# Nanobody mutations at the surface of an archaeal YkgJ family protein

The target was a YkgJ family cysteine cluster protein from Archaeoglobus fulgidus, possibly a single domain of it. Its site combined loops and strands with neighboring helices, and the binder was a 113-residue nanobody (VHH). All structures were computer models, and every ranking was a prediction of binding drawn from them, not a measurement.

Target sequence: MSVNCFDGSSFCGKCCYETEMPLTEEDIARIEALGYSRSDFTVKDGEIVRLRNVNGKCFFLDSENRCRIYQHRPEGCRIYPAVFDGRDVIADRFCPKWREVNVENVRKSLLKLIERIYGKEFFEKQS

Starting nanobody: DVQLVESGGGLVQPGGSLRLSCAASESIIRIGKLAWYRQGPGEQRELVAVIYRSGITDYADSVKGRFTISRDNAKNMVYLLMSNLRPEDTAVYYCNRNLFGPWGQGTQVTVSS

The two are predicted to dock like this:
């Protein structure tokens, strides 16, 4: 887990508004094991499966900015705000807690996740 | 694959203005929120502005009041109007929809006398 979205009294939820978070099949299976139907929380975007938004926010984000499945979030949600900018792993300053992420601790996991989602050719196109 | 192509960069004097464009290969209504980022020499990429499908916007403190993000859904365009430019705004500017997805080539903005 790169950062904790709970500040002791409330959840941030900022990156969950109009999320673009891609999912692995492992993510989907894990969430289905909690009792959710795939069609309720996924949307296809070409060859990519992503989290579904409802009324402009992630299906799992409630009215108090709590993620209903926080302990079981997709791998990308657990790694964020670490992102790949086409050259390097960096912290996305869109997240208010961007300074708290140790990108070196998650670098391998992030690059492997991106490869699983987009394939090895992704890195060739970005360099 | 959705393609986002940045354009409109160039050389401009301090205090000048420039409008960047982000052209999408698909409907930006379907794409949802879009953001401008920038990366200065030797620096990490940072958020500049975001515009949601609803039209709601947000800005980095460093550009608030000087930059305006907008979208034209009919033309599949997102714009960044930059005013009162300063040397520290010099960077490659990128338009992006996806936190983990591909980034474009960007467009260079150079602010110098």
């Amino acid at each position: 887990m790169s950062v904790n979205c709970f500040d002791g009294s409330s959840f941030c939820g900022k990156c969950c508004y109009e999320t673009e978070m891609p999912l692995t099949e492992e993510d989907i299976a894990r969430i289905e094991a909690l009792g959710y139907s795939r069609s309720d929380f996924t949307v296809k975007d070409g060859e990519i499966v992503r989290l579904r938004n409802v009324n402009g926010k992630c299906f799992f984000l409630d009215s108090e900015n709590r993620c209903r499945i926080y302990q079981h979030r997709p791998e990308g949600c657990r790694i964020y705000p670490a992102v790949f900018d086409g050259r390097d792993v960096i912290a996305d300053r869109f997240c208010p807690k961007w300074r708290e992420v140790n990108v070196e601790n998650v670098r391998k996991s992030l690059l492997k996740l991106i490869e699983r989602i987009y394939g090895k050719e992704f890195f060739e196109k970005q360099s | 694959d959705v393609q986002l192509v940045e354009s409109g960069g160039g050389l401009v004097q301090p205090g000048g203005s420039l409008r960047l464009s982000c052209a999408a290969s698909e409907s930006i209504i379907r794409i949802g929120k879009l953001a401008w980022y920038r990366q200065g020499p030797g620096e990490q990429r940072e958020l500049v502005a975001v515009i949601y499908r609803s039209g709601i916007t947000d800005y980095a403190d460093s550009v608030k009041g000087r930059f305006t993000i907008s979208r034209d859904n009919a033309k599949n365009m997102v714009y960044l109007l930059m005013s009162n430019l300063r040397p520290e705004d010099t960077a490659v500017y990128y338009c992006n929809r996806n936190l983990f997805g591909p980034w474009g080539q960007g467009t260079q903005v150079t602010v110098s006398s």

Numbering ran sequentially along each chain and did not follow an antibody scheme. The site included acidic target residues (E18, E20, D45, D92), an aromatic loop residue (F94) and a largely nonpolar surface (M21, P22, V83, L110, L113, I114, Y118, F122). Each mutant was made from, and compared with, the current lead, which was initially the starting nanobody.

## Contacts of the three CDR loops

L99V shortened a CDR3 leucine that rested against target Y80. The mutant ranked about level with the current lead and was not kept. Valine reached target Y80 and V83, while binder N98 gained a hydrogen bond to the backbone of target E20. A smaller nonpolar side chain apparently served equally well.

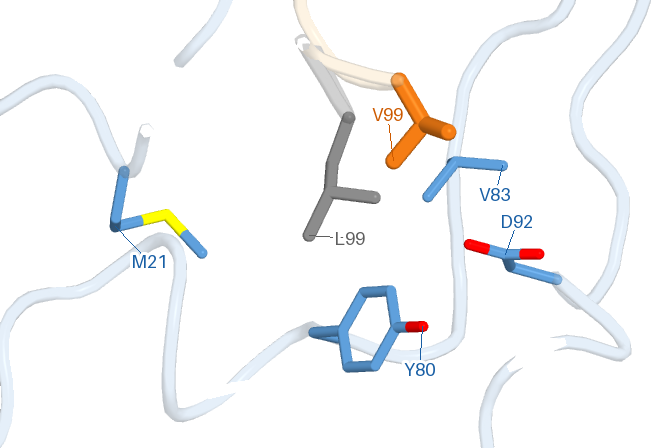
L99V near target M21, Y80, V83 and D92, with the old side chain gray, the new one orange and target residues blue. Throughout, dashed lines are the polar contacts of just the one model drawn; the text follows the consensus of the predictions, so the two can differ.

Y52I replaced the CDR2 tyrosine lying against target Y17 and E18. It ranked worse, and no reliable binding pose emerged. A branched aliphatic group may have been a poor substitute for a flat ring along this loop.

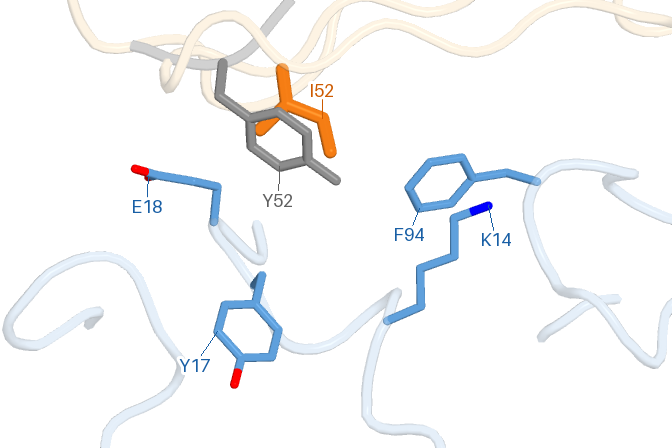
Y52I beside target K14, Y17, E18 and F94.

I31S/L99G altered a CDR1 isoleucine that grazed target E20, along with the leucine on target Y80. The pair ranked worse. The binder could not be placed with confidence. Lost nonpolar bulk or a looser CDR3 could have been responsible, but the mutations were not separated.

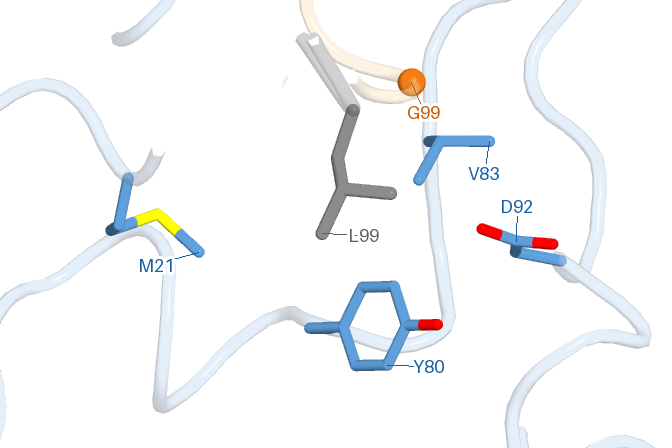
L99G with target M21, Y80, V83 and D92.

In K33M/F100Q, the CDR1 lysine had hydrogen-bonded to the backbone of target Y17 and contacted E18. The CDR3 phenylalanine had nestled among target M21, P22, G76, V83 and L110. This mutant ranked far worse, and its pose was uncertain. Methionine lacked the donor amine and glutamine brought a polar group to a nonpolar surface, so either could have contributed.

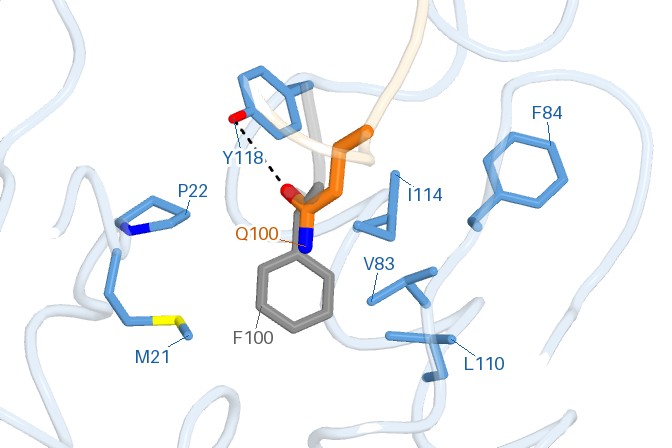
F100Q among target M21, P22, V83, F84, L110, I114 and Y118.

N98Y/F100K changed the same phenylalanine and a CDR3 asparagine hydrogen-bonded to target Y118. The ranking was essentially unchanged, and the current lead stayed. The binder shifted: its Y98 hydrogen-bonded to target D92 and lay against F94, while its K100 formed a salt bridge with target E20. These contacts may have offset the lost nonpolar packing.

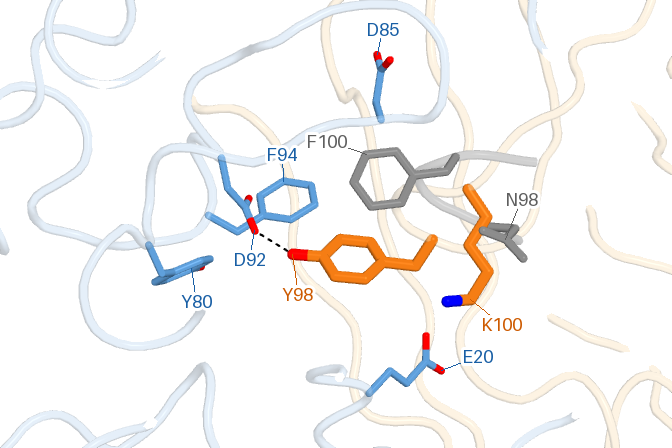
Superposed binders showing N98Y/F100K near target E20, Y80, D85, D92 and F94.

Y52A/G101R replaced the ring on target Y17 and E18 and a CDR3 glycine that barely reached target Y118 and F122. It ranked worse, with no dependable pose. Removing the ring, adding a large charged group near aromatic residues, or both might have explained the decline.

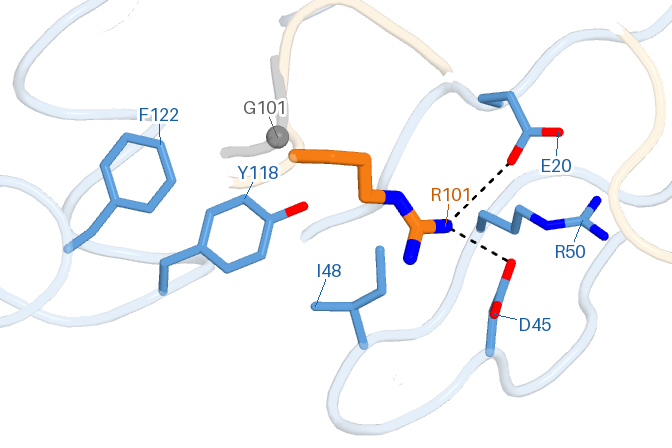
G101R with target E20, D45, I48, R50, Y118 and F122.

## The target loop around E18 and E20 and its neighbors

I31M exchanged the isoleucine at the edge of target E20 for an unbranched side chain. The mutant ranked better and became the current lead. Methionine hardly touched the target either, but the backbone of binder G32 gained a hydrogen bond to target E20. The benefit was probably indirect, through a small adjustment of CDR1.

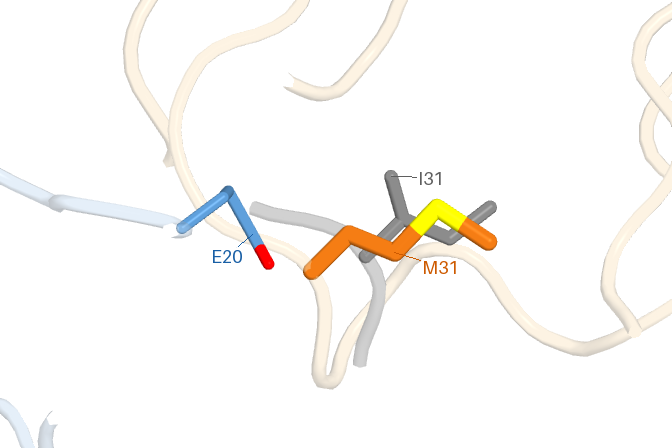
I31M next to target E20.

G32H/L99Y enlarged that hydrogen-bonding glycine and the leucine, which now contacted target M21 and Y80. The ranking was far worse. No convincing pose was found. Either ring might have crowded the interface, and histidine might also have disfavored a backbone shape open to glycine.

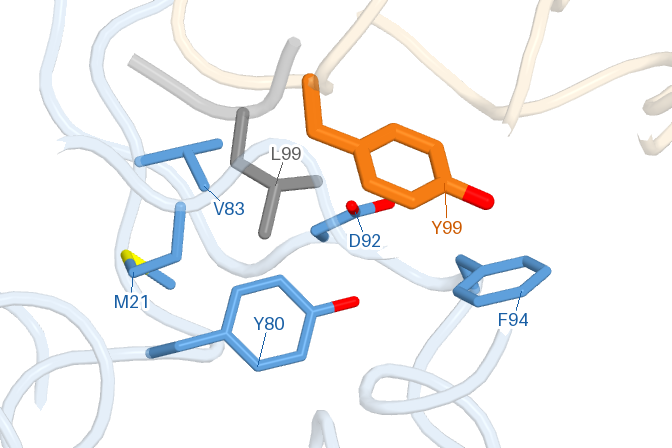
L99Y in a superposition with target M21, Y80, V83, D92 and F94.

Y52V/F100V replaced two aromatic residues, the tyrosine on target Y17, E18 and F94 and the phenylalanine on the surface around target M21 and V83. This pair also ranked far worse, without a trustworthy pose. Valine preserved nonpolar character but may have been too small at one or both positions.

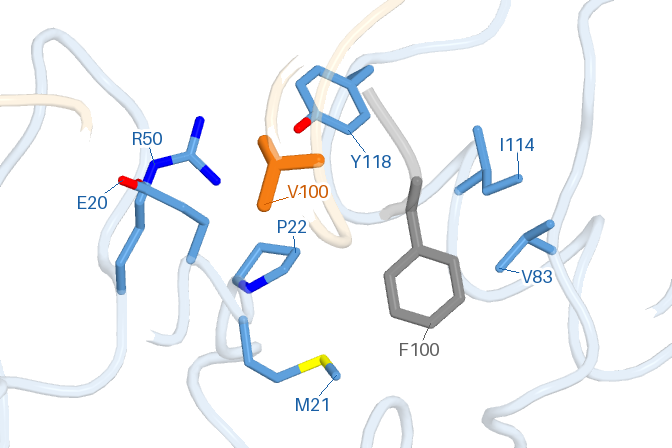
F100V in a superposition with target E20, M21, P22, R50, V83, I114 and Y118.

F100R/P102L changed that phenylalanine and a CDR3 proline resting on target F122. The mutant ranked worse. Arginine formed salt bridges with target E20 and D45, and leucine met target K125. The backbone hydrogen bonds from binder G32 and K33 to target E20 and E18 disappeared. The new charge pairs seemingly did not make up for these losses and the vacated nonpolar surface.

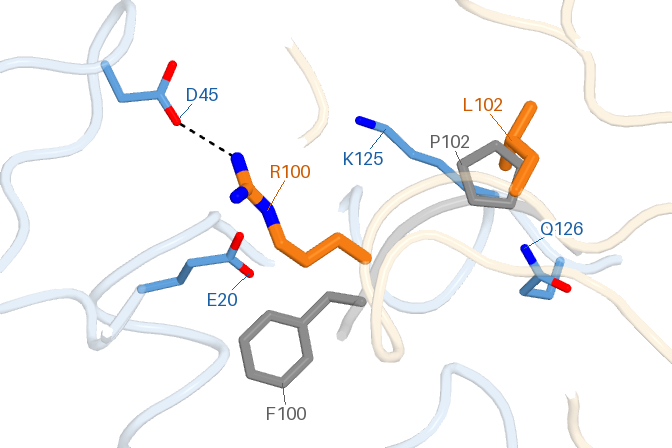
Superposed binders showing F100R/P102L near target E20, D45, K125 and Q126.

K33W replaced a lysine that now hydrogen-bonded to the backbone of target Y17 and E18 and leaned on F94. It ranked worse. Tryptophan packed against target E18 and F94 and kept the bond from its own backbone to E18, but the side-chain hydrogen bonds were gone. The lysine amine, well suited to backbone carbonyls, was probably worth more than added bulk.

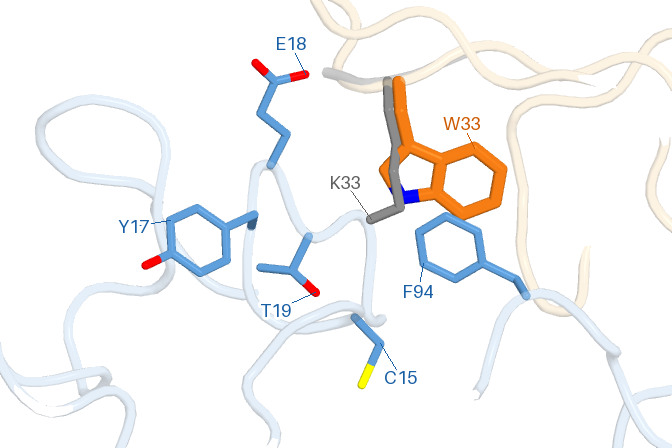
K33W beside target C15, Y17, E18, T19 and F94.

## CDR3 and the CDR2 contact with target E18

L99P/P102H altered the leucine on target M21 and Y80 and the proline on target F122. This mutant ranked better, and both mutations were carried forward. Proline contacted target V83, and histidine stayed on F122. Binder N98 regained its hydrogen bond to target Y118 and binder F100 reached Y80, although the salt bridge from binder D58 to target K14 was lost. Moving the proline may have favored a better-fitting CDR3 shape, but neither mutation could be credited alone.

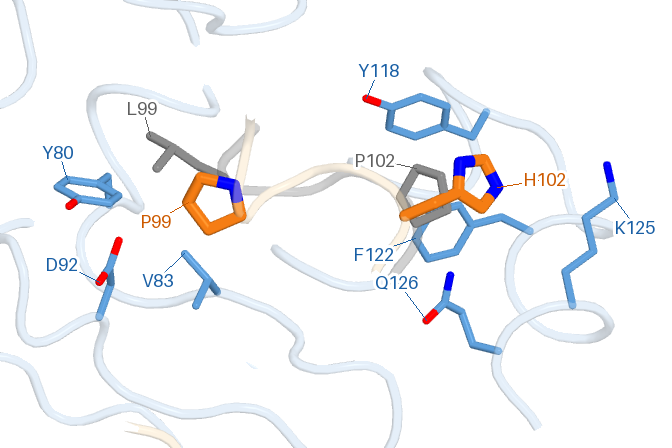
L99P/P102H with target Y80, V83, D92, Y118, F122, K125 and Q126.

Y52W enlarged the CDR2 ring, whose packing was now limited to target E18. The mutant ranked worse. Tryptophan spread across target K14, E18 and F94, and binder D58 recovered its salt bridge. However, binder K33 lost its bonds to the backbone of target Y17 and E18, and binder N98 its bond to Y118. The larger ring may have displaced these polar contacts.

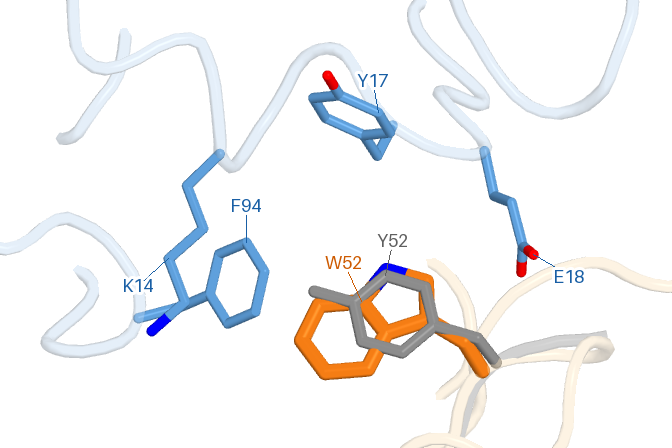
Y52W beside target K14, Y17, E18 and F94.

F100K, this time alone, replaced a phenylalanine surrounded by target M21, P22, G76, Y80, V83, L110 and L113. It ranked far worse and gave no credible pose. Burying a charge there was probably costly. The earlier tolerance of lysine had come in a different background, with N98Y and a shifted pose.

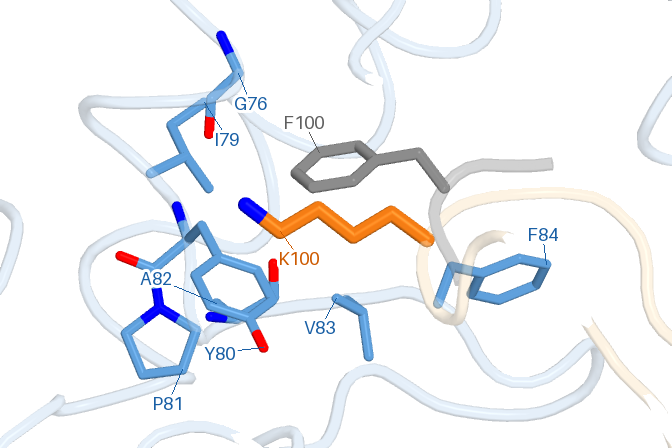
F100K in a superposition with target G76, I79, Y80, P81, A82, V83 and F84.

R97V removed a CDR3 arginine that formed salt bridges with target E20 and D45, close to the like-charged target R50. The result was a far worse ranking. Valine merely packed against target E20, suggesting that pairing with the acids had outweighed any repulsion from R50.

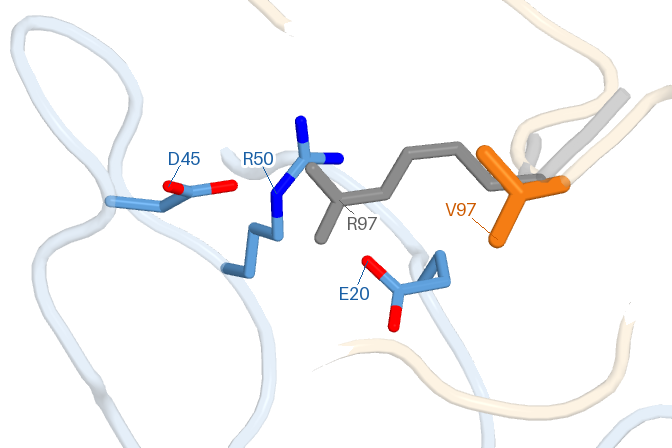
R97V near target E20, D45 and R50.

Y52L put leucine in place of the tyrosine on target E18. It ranked far worse. Leucine still touched E18, and binder D58 regained its salt bridge with target K14, so the contacts did not explain the drop.

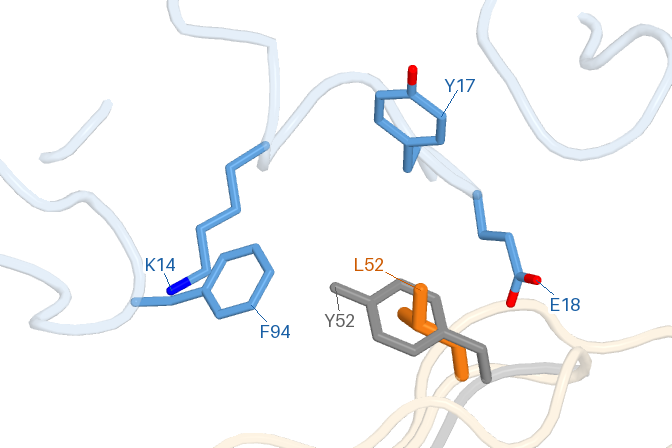
Y52L beside target K14, Y17, E18 and F94.

F100I/G101I changed the phenylalanine on the nonpolar surface and the glycine that skirted target Y118 and F122. The pair ranked better and became the current lead. Binder I100 packed against target M21, P22, L113 and I114 and made a backbone-to-backbone hydrogen bond with F84. Binder I101 covered target I114, Y118 and F122, while binder K33 added a bond to the backbone of target C15. Framework contacts with target D85 and R93 were lost. Together, the isoleucines probably covered the nonpolar helical surface more fully, though their separate contributions were unknown.

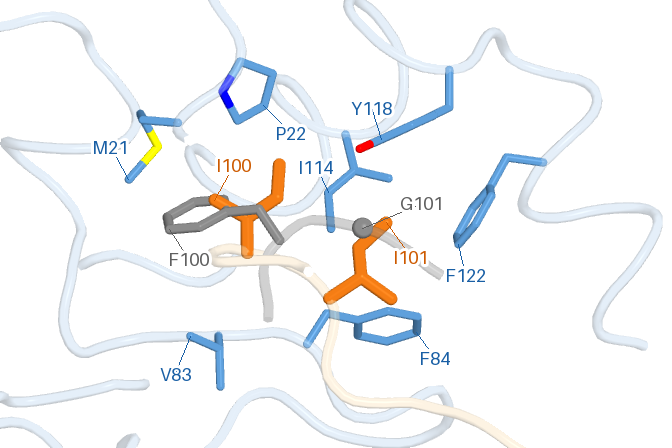
F100I/G101I among target M21, P22, V83, F84, I114, Y118 and F122.

## The interface as a whole

The best design carried I31M/L99P/F100I/G101I/P102H. It ranked far better than the starting nanobody, and its interface was predicted with confidence.

Final nanobody: DVQLVESGGGLVQPGGSLRLSCAASESIIRMGKLAWYRQGPGEQRELVAVIYRSGITDYADSVKGRFTISRDNAKNMVYLLMSNLRPEDTAVYYCNRNPIIHWGQGTQVTVSS

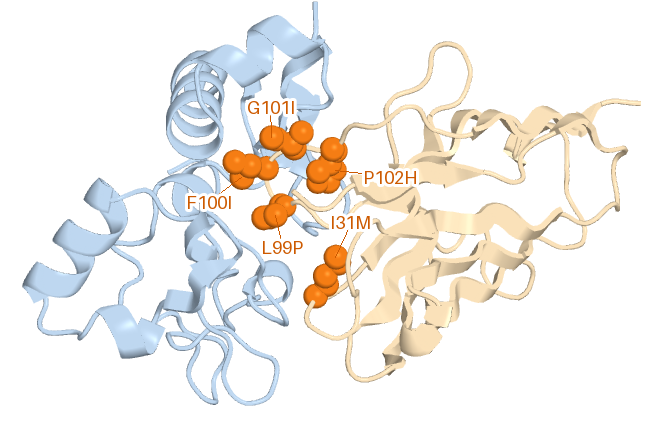
The whole final complex, with the target pale blue, the binder pale orange and side chains that differ from the start as orange spheres.

The predictions favored a binder that joined polar contacts on one part of the site to nonpolar packing on the other. On the polar side, they favored arginine at binder position 97 for target E20 and D45, and lysine at 33 for the backbone of target C15, Y17 and E18. Methionine at 31 accompanied a backbone bond from binder G32 to target E20. Tyrosine at 52, against target E18, outranked every replacement tried. Binder Y37, L47 and V50 met target D92 and F94, but were never varied.

On the nonpolar side, the predictions favored paired isoleucines at binder positions 100 and 101, spanning target M21, P22, L113, I114, Y118 and F122. Position 99 suited a modest nonpolar residue, with proline favored in combination with H102, and the backbones at 100 and 102 bonded to target F84. The models argued against removing the charge at 97, trading the amine at 33 for bulk, or making 52 aliphatic or larger. Polar or charged residues at 100 were also best avoided, having been tolerated only alongside N98Y in a shifted pose.